The nanobody covered a largely hydrophobic patch on a type II toxin-antitoxin system RelE/ParE family toxin from Aquidulcibacter, where a helix ran out into a loop, with further loops alongside.

Target sequence: MKLSWTHQAFGDREAILDHIARDNAIAAVETDDLIVAAVENLLVFPMMGRLGRVAGTRELVVAKSDYIVAYRLADQHQEVVILCVIHGAQQWPEMME

Starting nanobody: QVQLVESGGGLVQPGGSLRLSCAASGFTSSNIDFAWFRQAPGKEREGVSWLLWEGGSKTYVDSVKDRFTISRHNANNTVYLQMNMLKPEDTAIYYCAALRRYYDGGELIAYVYWGQGTQVTVSS

The two are predicted to dock like this:
């Protein structure tokens, strides 16, 4: 299983880190750790995210944070491509059961 | 306590068959996704097959398509991997993995669990 981060996705992580670190450096590192851990779970279960608002993409909620990872699968699901990391205010909670 | 226990590995001739079992215990719900991974000597662990709880979707890596079949018995959270037409290249330790989802304070939490593995050896 192969993991790739787009330039946009790396930039999103850096921006999130910098934004949070202005007020709380420990919280910034903890949030980035949560994002990385959630993405690493995709290497085991690449289809765990729900279908994304953009066709051909999926979205993974990063638990204990306000962030969502948008990604796509490539190479017959042998590659996970992280497209961006977005703030959960754009999260779509239709059913939470 | 959550546990995954693989069984059914062994030594088999090329062209033979084996059925692996993964018994999942300690789960409080049935909405569990399962996967089989394998690791050959000197290689990284690779995905083999996935079974999603929602919709029952099954996925296979190309090298095992039409030879391997993943299935489960929902009443006891037991997952099977039927391996037919085995090749020496299939020699590996096979691991069961499970994705558990649950709510904690209204937040959906996901955890991945691993079994300890079962050896499959296909003699040439």
């Amino acid at each position: 299983m192969k993991l790739s981060w787009t330039h946009q996705a790396f930039g999103d992580r850096e921006a999130i880190l910098d934004h949070i670190a202005r007020d709380n450096a420990i919280a910034a590192v903890e949030t980035d750790d949560l994002i990385v851990a959630a993405v690493e779970n995709l290497l085991v279960f690449p289809m765990m995210g729900r279908l994304g608002r953009v066709a051909g993409t999926r979205e993974l909620v990063v638990a204990k944070s306000d962030y969502i990872v948008a990604y796509r699968l490539a190479d017959q699901h042998q590659e996970v491509v992280i497209l961006c990391v977005i703030h959960g205010a754009q999260q779509w909670p239709e059913m939470m059961e | 306590q959550v546990q995954l226990v693989e069984s059914g590995g062994g030594l088999v001739q090329p062209g033979g068959s084996l059925r692996l079992s993964c018994a999942a215990s300690g789960f409080t719900s049935s909405n569990i996704d399962f996967a089989w991974f394998r690791q050959a000597p000197g290689k990284e662990r690779e995905g083999v097959s996935w079974l999603l709880w929602e919709g029952g979707s099954k996925t296979y890596v190309d090298s095992v398509k039409d030879r391997f079949t993943i299935s489960r018995h929902n009443a006891n959270n037991t997952v099977y991997l039927q391996m037919n037409m085995l090749k020496p290249e299939d020699t590996a330790i096979y691991y069961c993995a499970a994705l558990r989802r649950y709510y904690d304070g209204g937040e959906l939490i996901a955890y991945v669990y691993w079994g300890q593995g079962t050896q499959v050896t296909v003699s040439s």

Structures and outcomes alike were computed rather than measured, with each mutation's effect inferred from a predicted interface. Numbering ran sequentially along each chain, not by an antibody scheme. All mutations were in the binder, and each variant was built on and compared with the working design, the best so far.

A35P/L99V changed Ala35 in CDR1, which rested on target Phe45, and Leu99 in CDR3, which lay against target Phe45 and Met48. The prediction was that the pair may render the binder far less potent. No reliable pose emerged. Proline could have distorted its strand, or the shorter valine could have fallen short of the target.

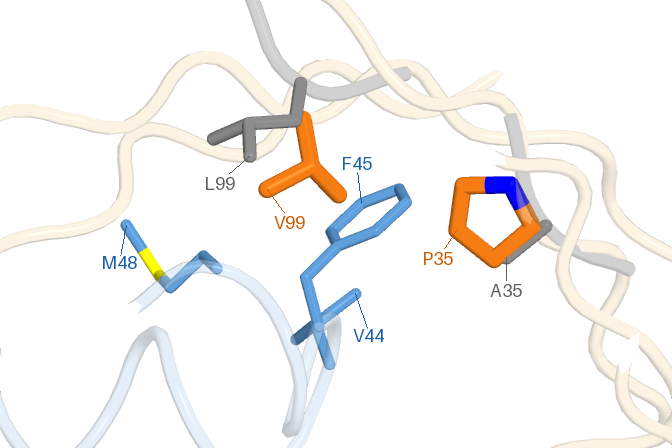
A35P/L99V overlaid on the earlier pose near target Val44, Phe45 and Met48, with old side chains gray, new ones orange and target residues blue. Only one of the repeated predictions is pictured each time, with dashes for its possible hydrogen bonds; some don't hold up in repeat predictions, and the text doesn't count them.

Y103V/E107Q altered CDR3, where Tyr103 grazed target Met95 and Met96, and Glu107 packed against target Ala63 and Lys64, hydrogen-bonding to the latter's backbone. The variant showed essentially unchanged predicted binding and was not kept. Val103 had no steady contact, Gln107 only brushed target Val61, and binder Trp50 lost target Met1. The lost contacts therefore seemed dispensable.

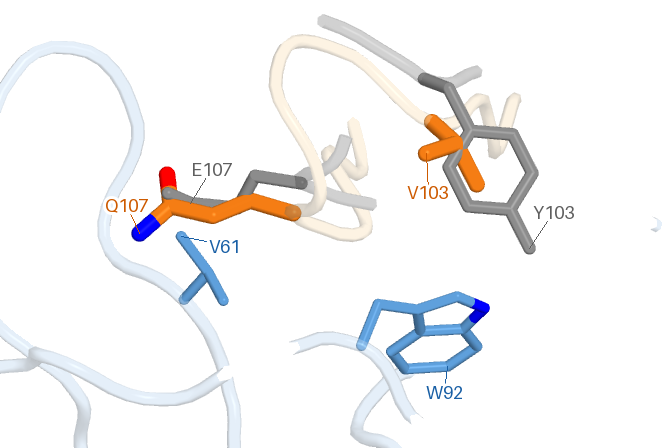
Y103V/E107Q near target Val61 and Trp92, with the old binder overlaid on the new pose.

D33G/A110I replaced Asp33 in CDR1, which sat against target Phe45, and Ala110 in CDR3, which skimmed target Asn41 and Met48. The modelled hold on the target became far looser. The binder could not be placed with confidence. Glycine may have removed a wall beside Phe45, or the branched isoleucine may have fitted poorly.

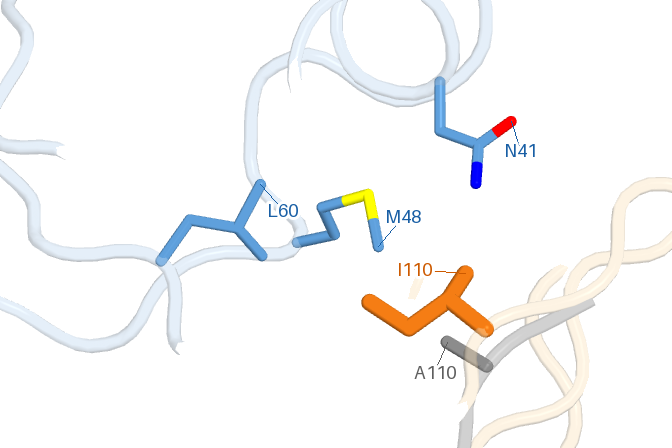
A110I overlaid on the earlier pose beside target Asn41, Met48 and Leu60.

L99V/L108F shortened Leu99, the neighbor of target Phe45 and Met48, and enlarged CDR3 Leu108, which just reached target Ala63. The computed result pointed to a probable loss in affinity. The pose was uncertain. Valine at 99 had now featured in two setbacks, making it a suspect, though it was never tested alone.

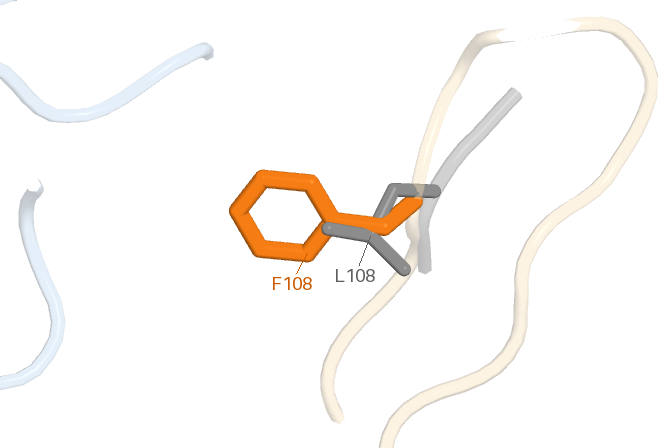
L108F overlaid on the earlier pose, with no target residue close enough to draw.

D33T/L99M exchanged Asp33 and Leu99, which both leaned on target Phe45, with Leu99 also meeting Met48. According to the prediction, this may leave the binder much less potent. No dependable complex formed in the model. Methionine preserved hydrophobic character, so either the shape of leucine mattered or threonine was a poor substitute for aspartate.

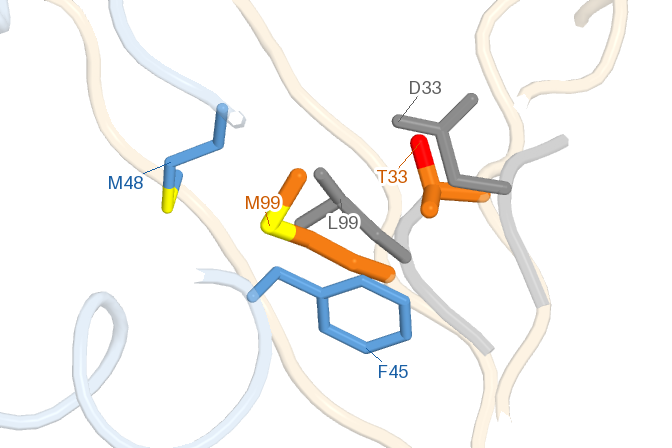
D33T/L99M overlaid on the earlier pose around target Phe45 and Met48.

W50V/E107D shrank Trp50 in CDR2, which covered target Met1, Phe45 and Pro46 and hydrogen-bonded to the Val44 backbone, along with Glu107, which lay on target Ala63 and Lys64. The variant showed sharply reduced predicted binding. Its placement was unresolved. Since Glu107 had been replaced before without evident cost, losing the broad indole ring was the likelier cause.

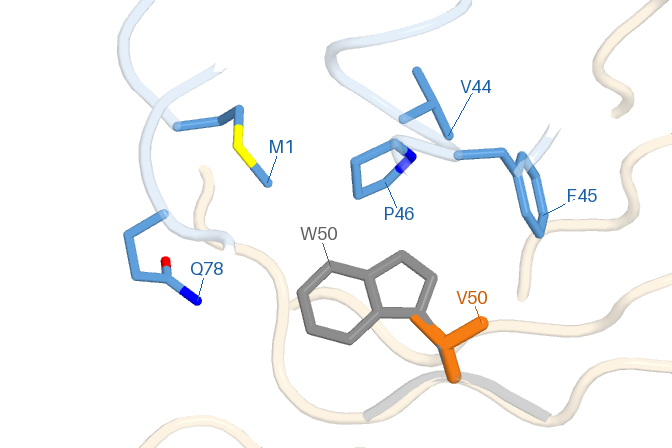
W50V overlaid on the earlier pose near target Met1, Val44, Phe45 and Pro46.

L99P/E107R put proline in place of Leu99, over target Phe45 and Met48, and reversed the charge of Glu107, beside target Ala63 and Lys64. The predicted grip was much looser. No trustworthy pose remained. Proline could have removed packing and bent CDR3, while arginine could have been repelled by Lys64.

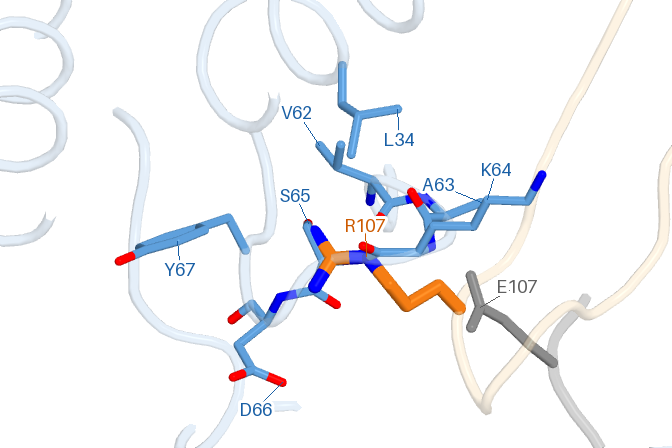
E107R overlaid on the earlier pose near target Ala63, Lys64, Ser65 and Asp66.

G106P/A110F changed CDR3 at Gly106, which had no consistent target contact, and Ala110, which lightly touched target Asn41 and Met48. The modelling indicated a probable gain in affinity, and this became the working design. Phe110 packed against target Met48 and Leu60, although binder Arg101 lost its hydrogen bond to the Met48 backbone. The ring plausibly covered hydrophobic surface beyond alanine's reach. Pro106 still made no steady contact but may have stiffened the loop, so neither mutation could take sole credit.

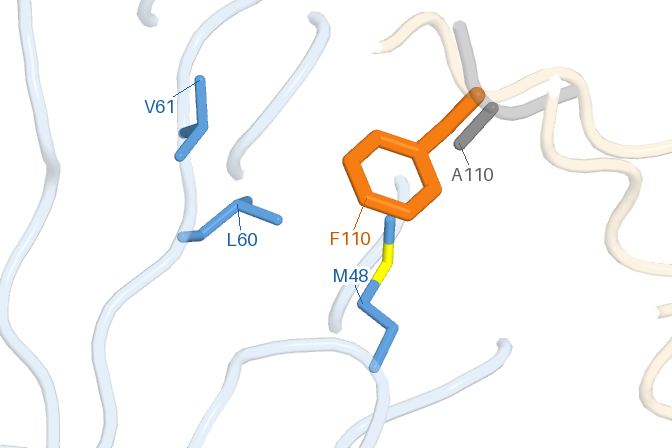
A110F beside target Met48, Leu60 and Val61.

W50S replaced Trp50, which in this design lay on target Phe45 and hydrogen-bonded to the Val44 backbone. The prediction suggested it may make the binder far less potent. The model found no convincing pose. This single mutation isolated the tryptophan's importance, probably because a small side chain could neither cover Phe45 nor reach the backbone.

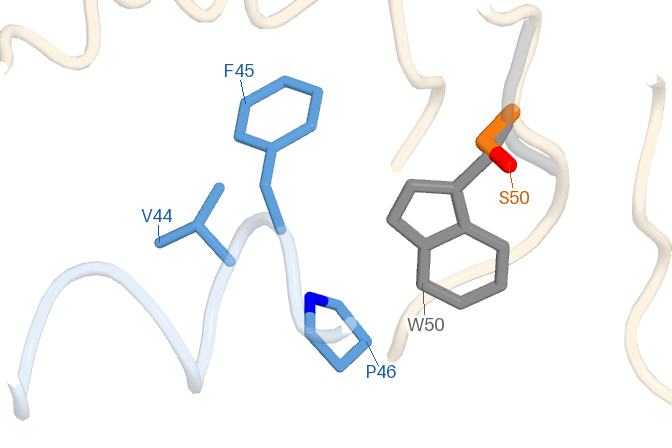
W50S overlaid on the earlier pose by target Val44, Phe45 and Pro46.

A35Q/F110I altered Ala35, against target Phe45, and the new Phe110, against target Met48 and Leu60. The variant showed greatly reduced binding in the prediction. No credible arrangement appeared. Glutamine may have crowded Phe45, or isoleucine may have failed to replace the ring's flat surface.

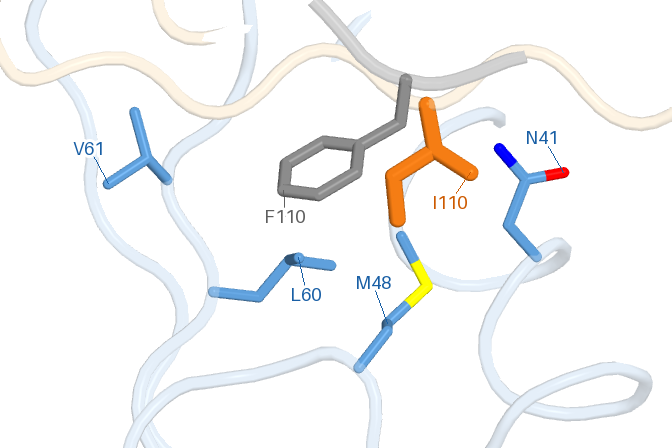
F110I overlaid on the earlier pose near target Asn41, Met48, Leu60 and Val61.

F34G removed the side chain of CDR1 Phe34, which only grazed target Phe45. The computed hold was far looser. The pose became unreliable, which so slight a contact did not explain. This position usually faces a nanobody's core, so the ring may have braced Asp33 and Ala35 from behind.

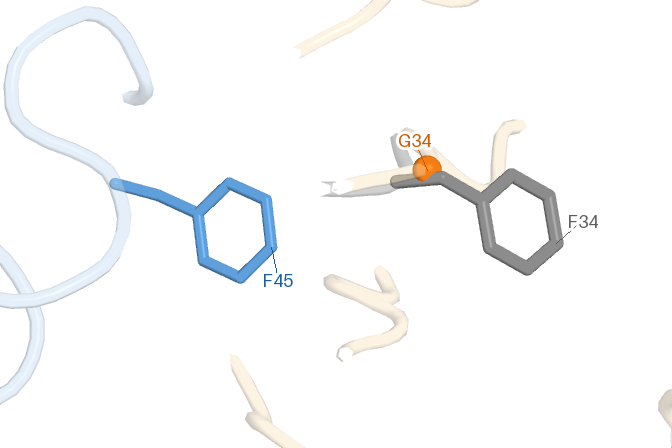
F34G overlaid on the earlier pose near target Phe45.

V112H swapped CDR3 Val112, nestled against target Asn41, Val44 and Phe45, for histidine. The calculation pointed to a large loss in affinity. The binder had no well-defined position. A polar, flat ring probably suited this mostly hydrophobic spot less well than a branched aliphatic side chain.

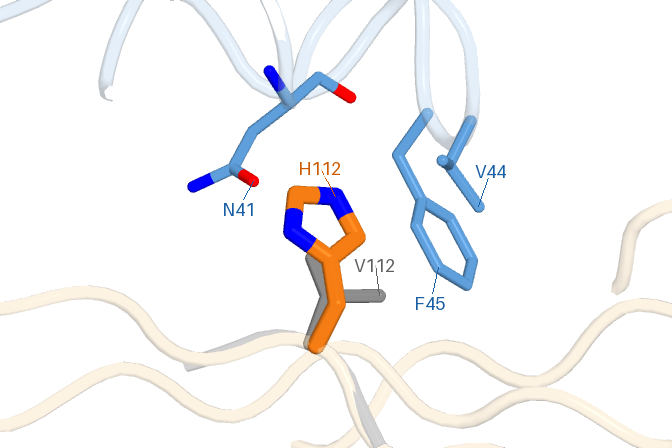
V112H overlaid on the earlier pose against target Asn41, Val44 and Phe45.

F34Y/V112I added a hydroxyl to Phe34, at the edge of target Phe45, and lengthened Val112, on target Asn41, Val44 and Phe45. By prediction, the pair may render the binder more potent, and both were carried forward. Each residue kept its predecessor's contacts, and binder Arg101 regained its hydrogen bond to the target Met48 backbone. Isoleucine may have filled the space more snugly while tyrosine preserved the aromatic support, but their contributions were not separated.

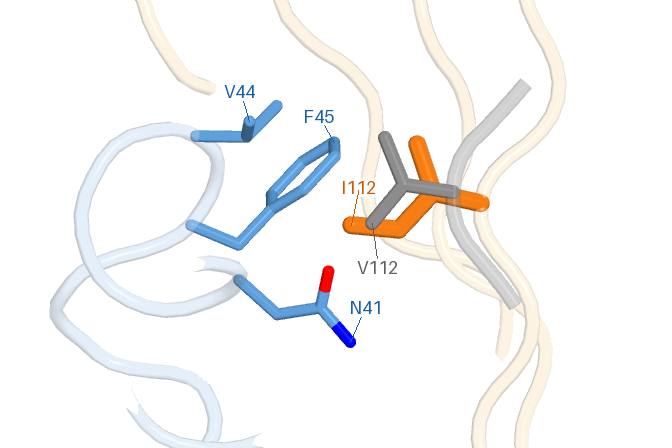
V112I against target Asn41, Val44 and Phe45.

I109F changed CDR3 Ile109, which brushed target Ala63. The variant showed improved predicted binding and became the working design. Phe109 packed on target Ala63 and Lys64, while binder Glu107 stopped packing on Lys64. The gain belonged to this mutation alone, probably because the ring lay well against alanine and the hydrocarbon stretch of lysine.

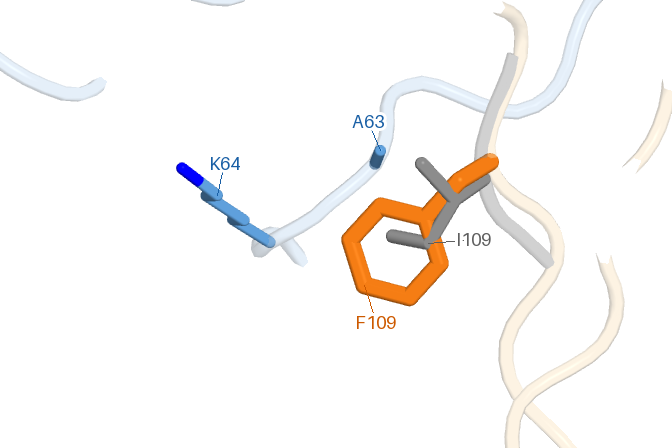
I109F beside target Ala63 and Lys64.

A97L/L99Y enlarged CDR3 Ala97 and Leu99, both against target Phe45, the latter also against Met48. The expected hold on the target was much looser. No pose could be trusted. Either larger side chain could have intruded on the space that Phe45 occupied.

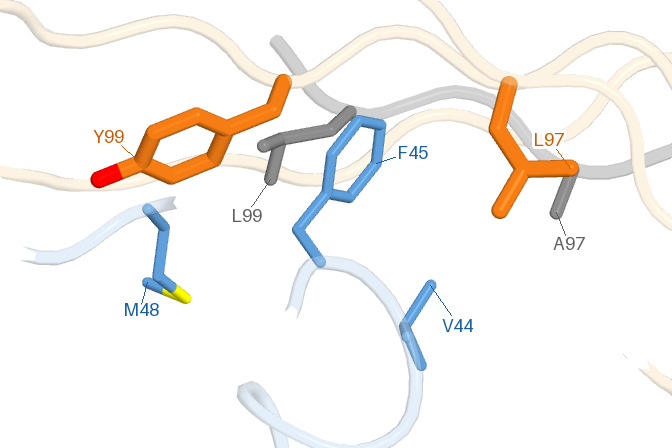
A97L/L99Y near target Val44, Phe45 and Met48.

Y34I/W50E replaced Tyr34, marginally touching target Phe45, and Trp50, which again spanned target Met1, Phe45 and Pro46 and bonded to the Val44 backbone. The prediction implied a steep loss in affinity. The complex was poorly defined. Glutamate put a charge against hydrophobic surface, and isoleucine may also have weakened the support behind CDR1.

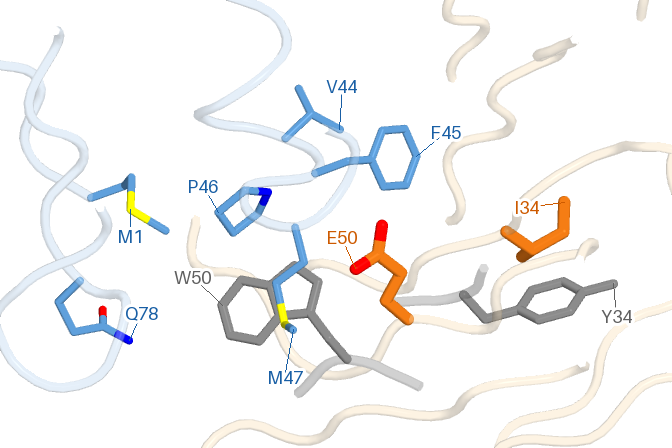
Y34I/W50E near target Met1, Val44, Phe45 and Pro46.

The best design overall carried F34Y/G106P/I109F/A110F/V112I. Its predicted binding was far better than that of the starting nanobody, although the modelled interface was only moderately confident.

Final sequence: QVQLVESGGGLVQPGGSLRLSCAASGFTSSNIDYAWFRQAPGKEREGVSWLLWEGGSKTYVDSVKDRFTISRHNANNTVYLQMNMLKPEDTAIYYCAALRRYYDGPELFFYIYWGQGTQVTVSS

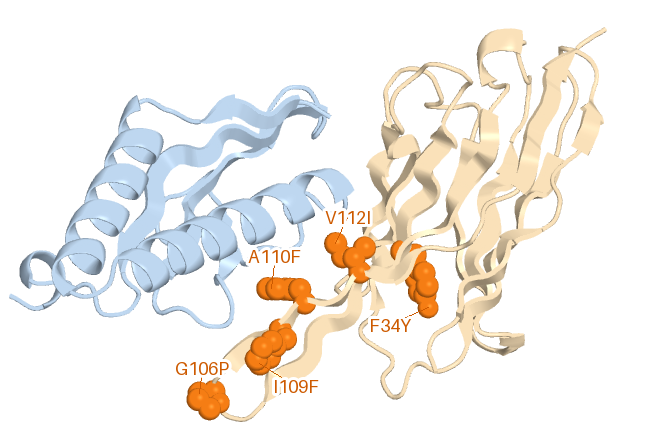
The final complex, with the target pale blue, the binder pale orange and side chains that differ from the start as orange spheres.

The predictions favored a binder that enclosed target Phe45 with tryptophan at 50, leucine at 99, aspartate at 33 and small alanines at 35 and 97, although only Trp50 among these was tested alone. Target Val44 was covered by framework Phe37 and Trp114, which were never varied, and by position 112, where valine or isoleucine was preferred to histidine. Around this center, the predictions favored phenylalanine at 109 against target Ala63 and Lys64, phenylalanine at 110 against target Met48 and Leu60, and an aromatic residue at 34. The contacts of Tyr103 and Glu107 appeared less important. The changes to avoid were small or charged replacements for Trp50, glycine at 34, histidine at 112 and, more tentatively, proline, extra bulk or other reshaping at the alanines and leucine lining Phe45.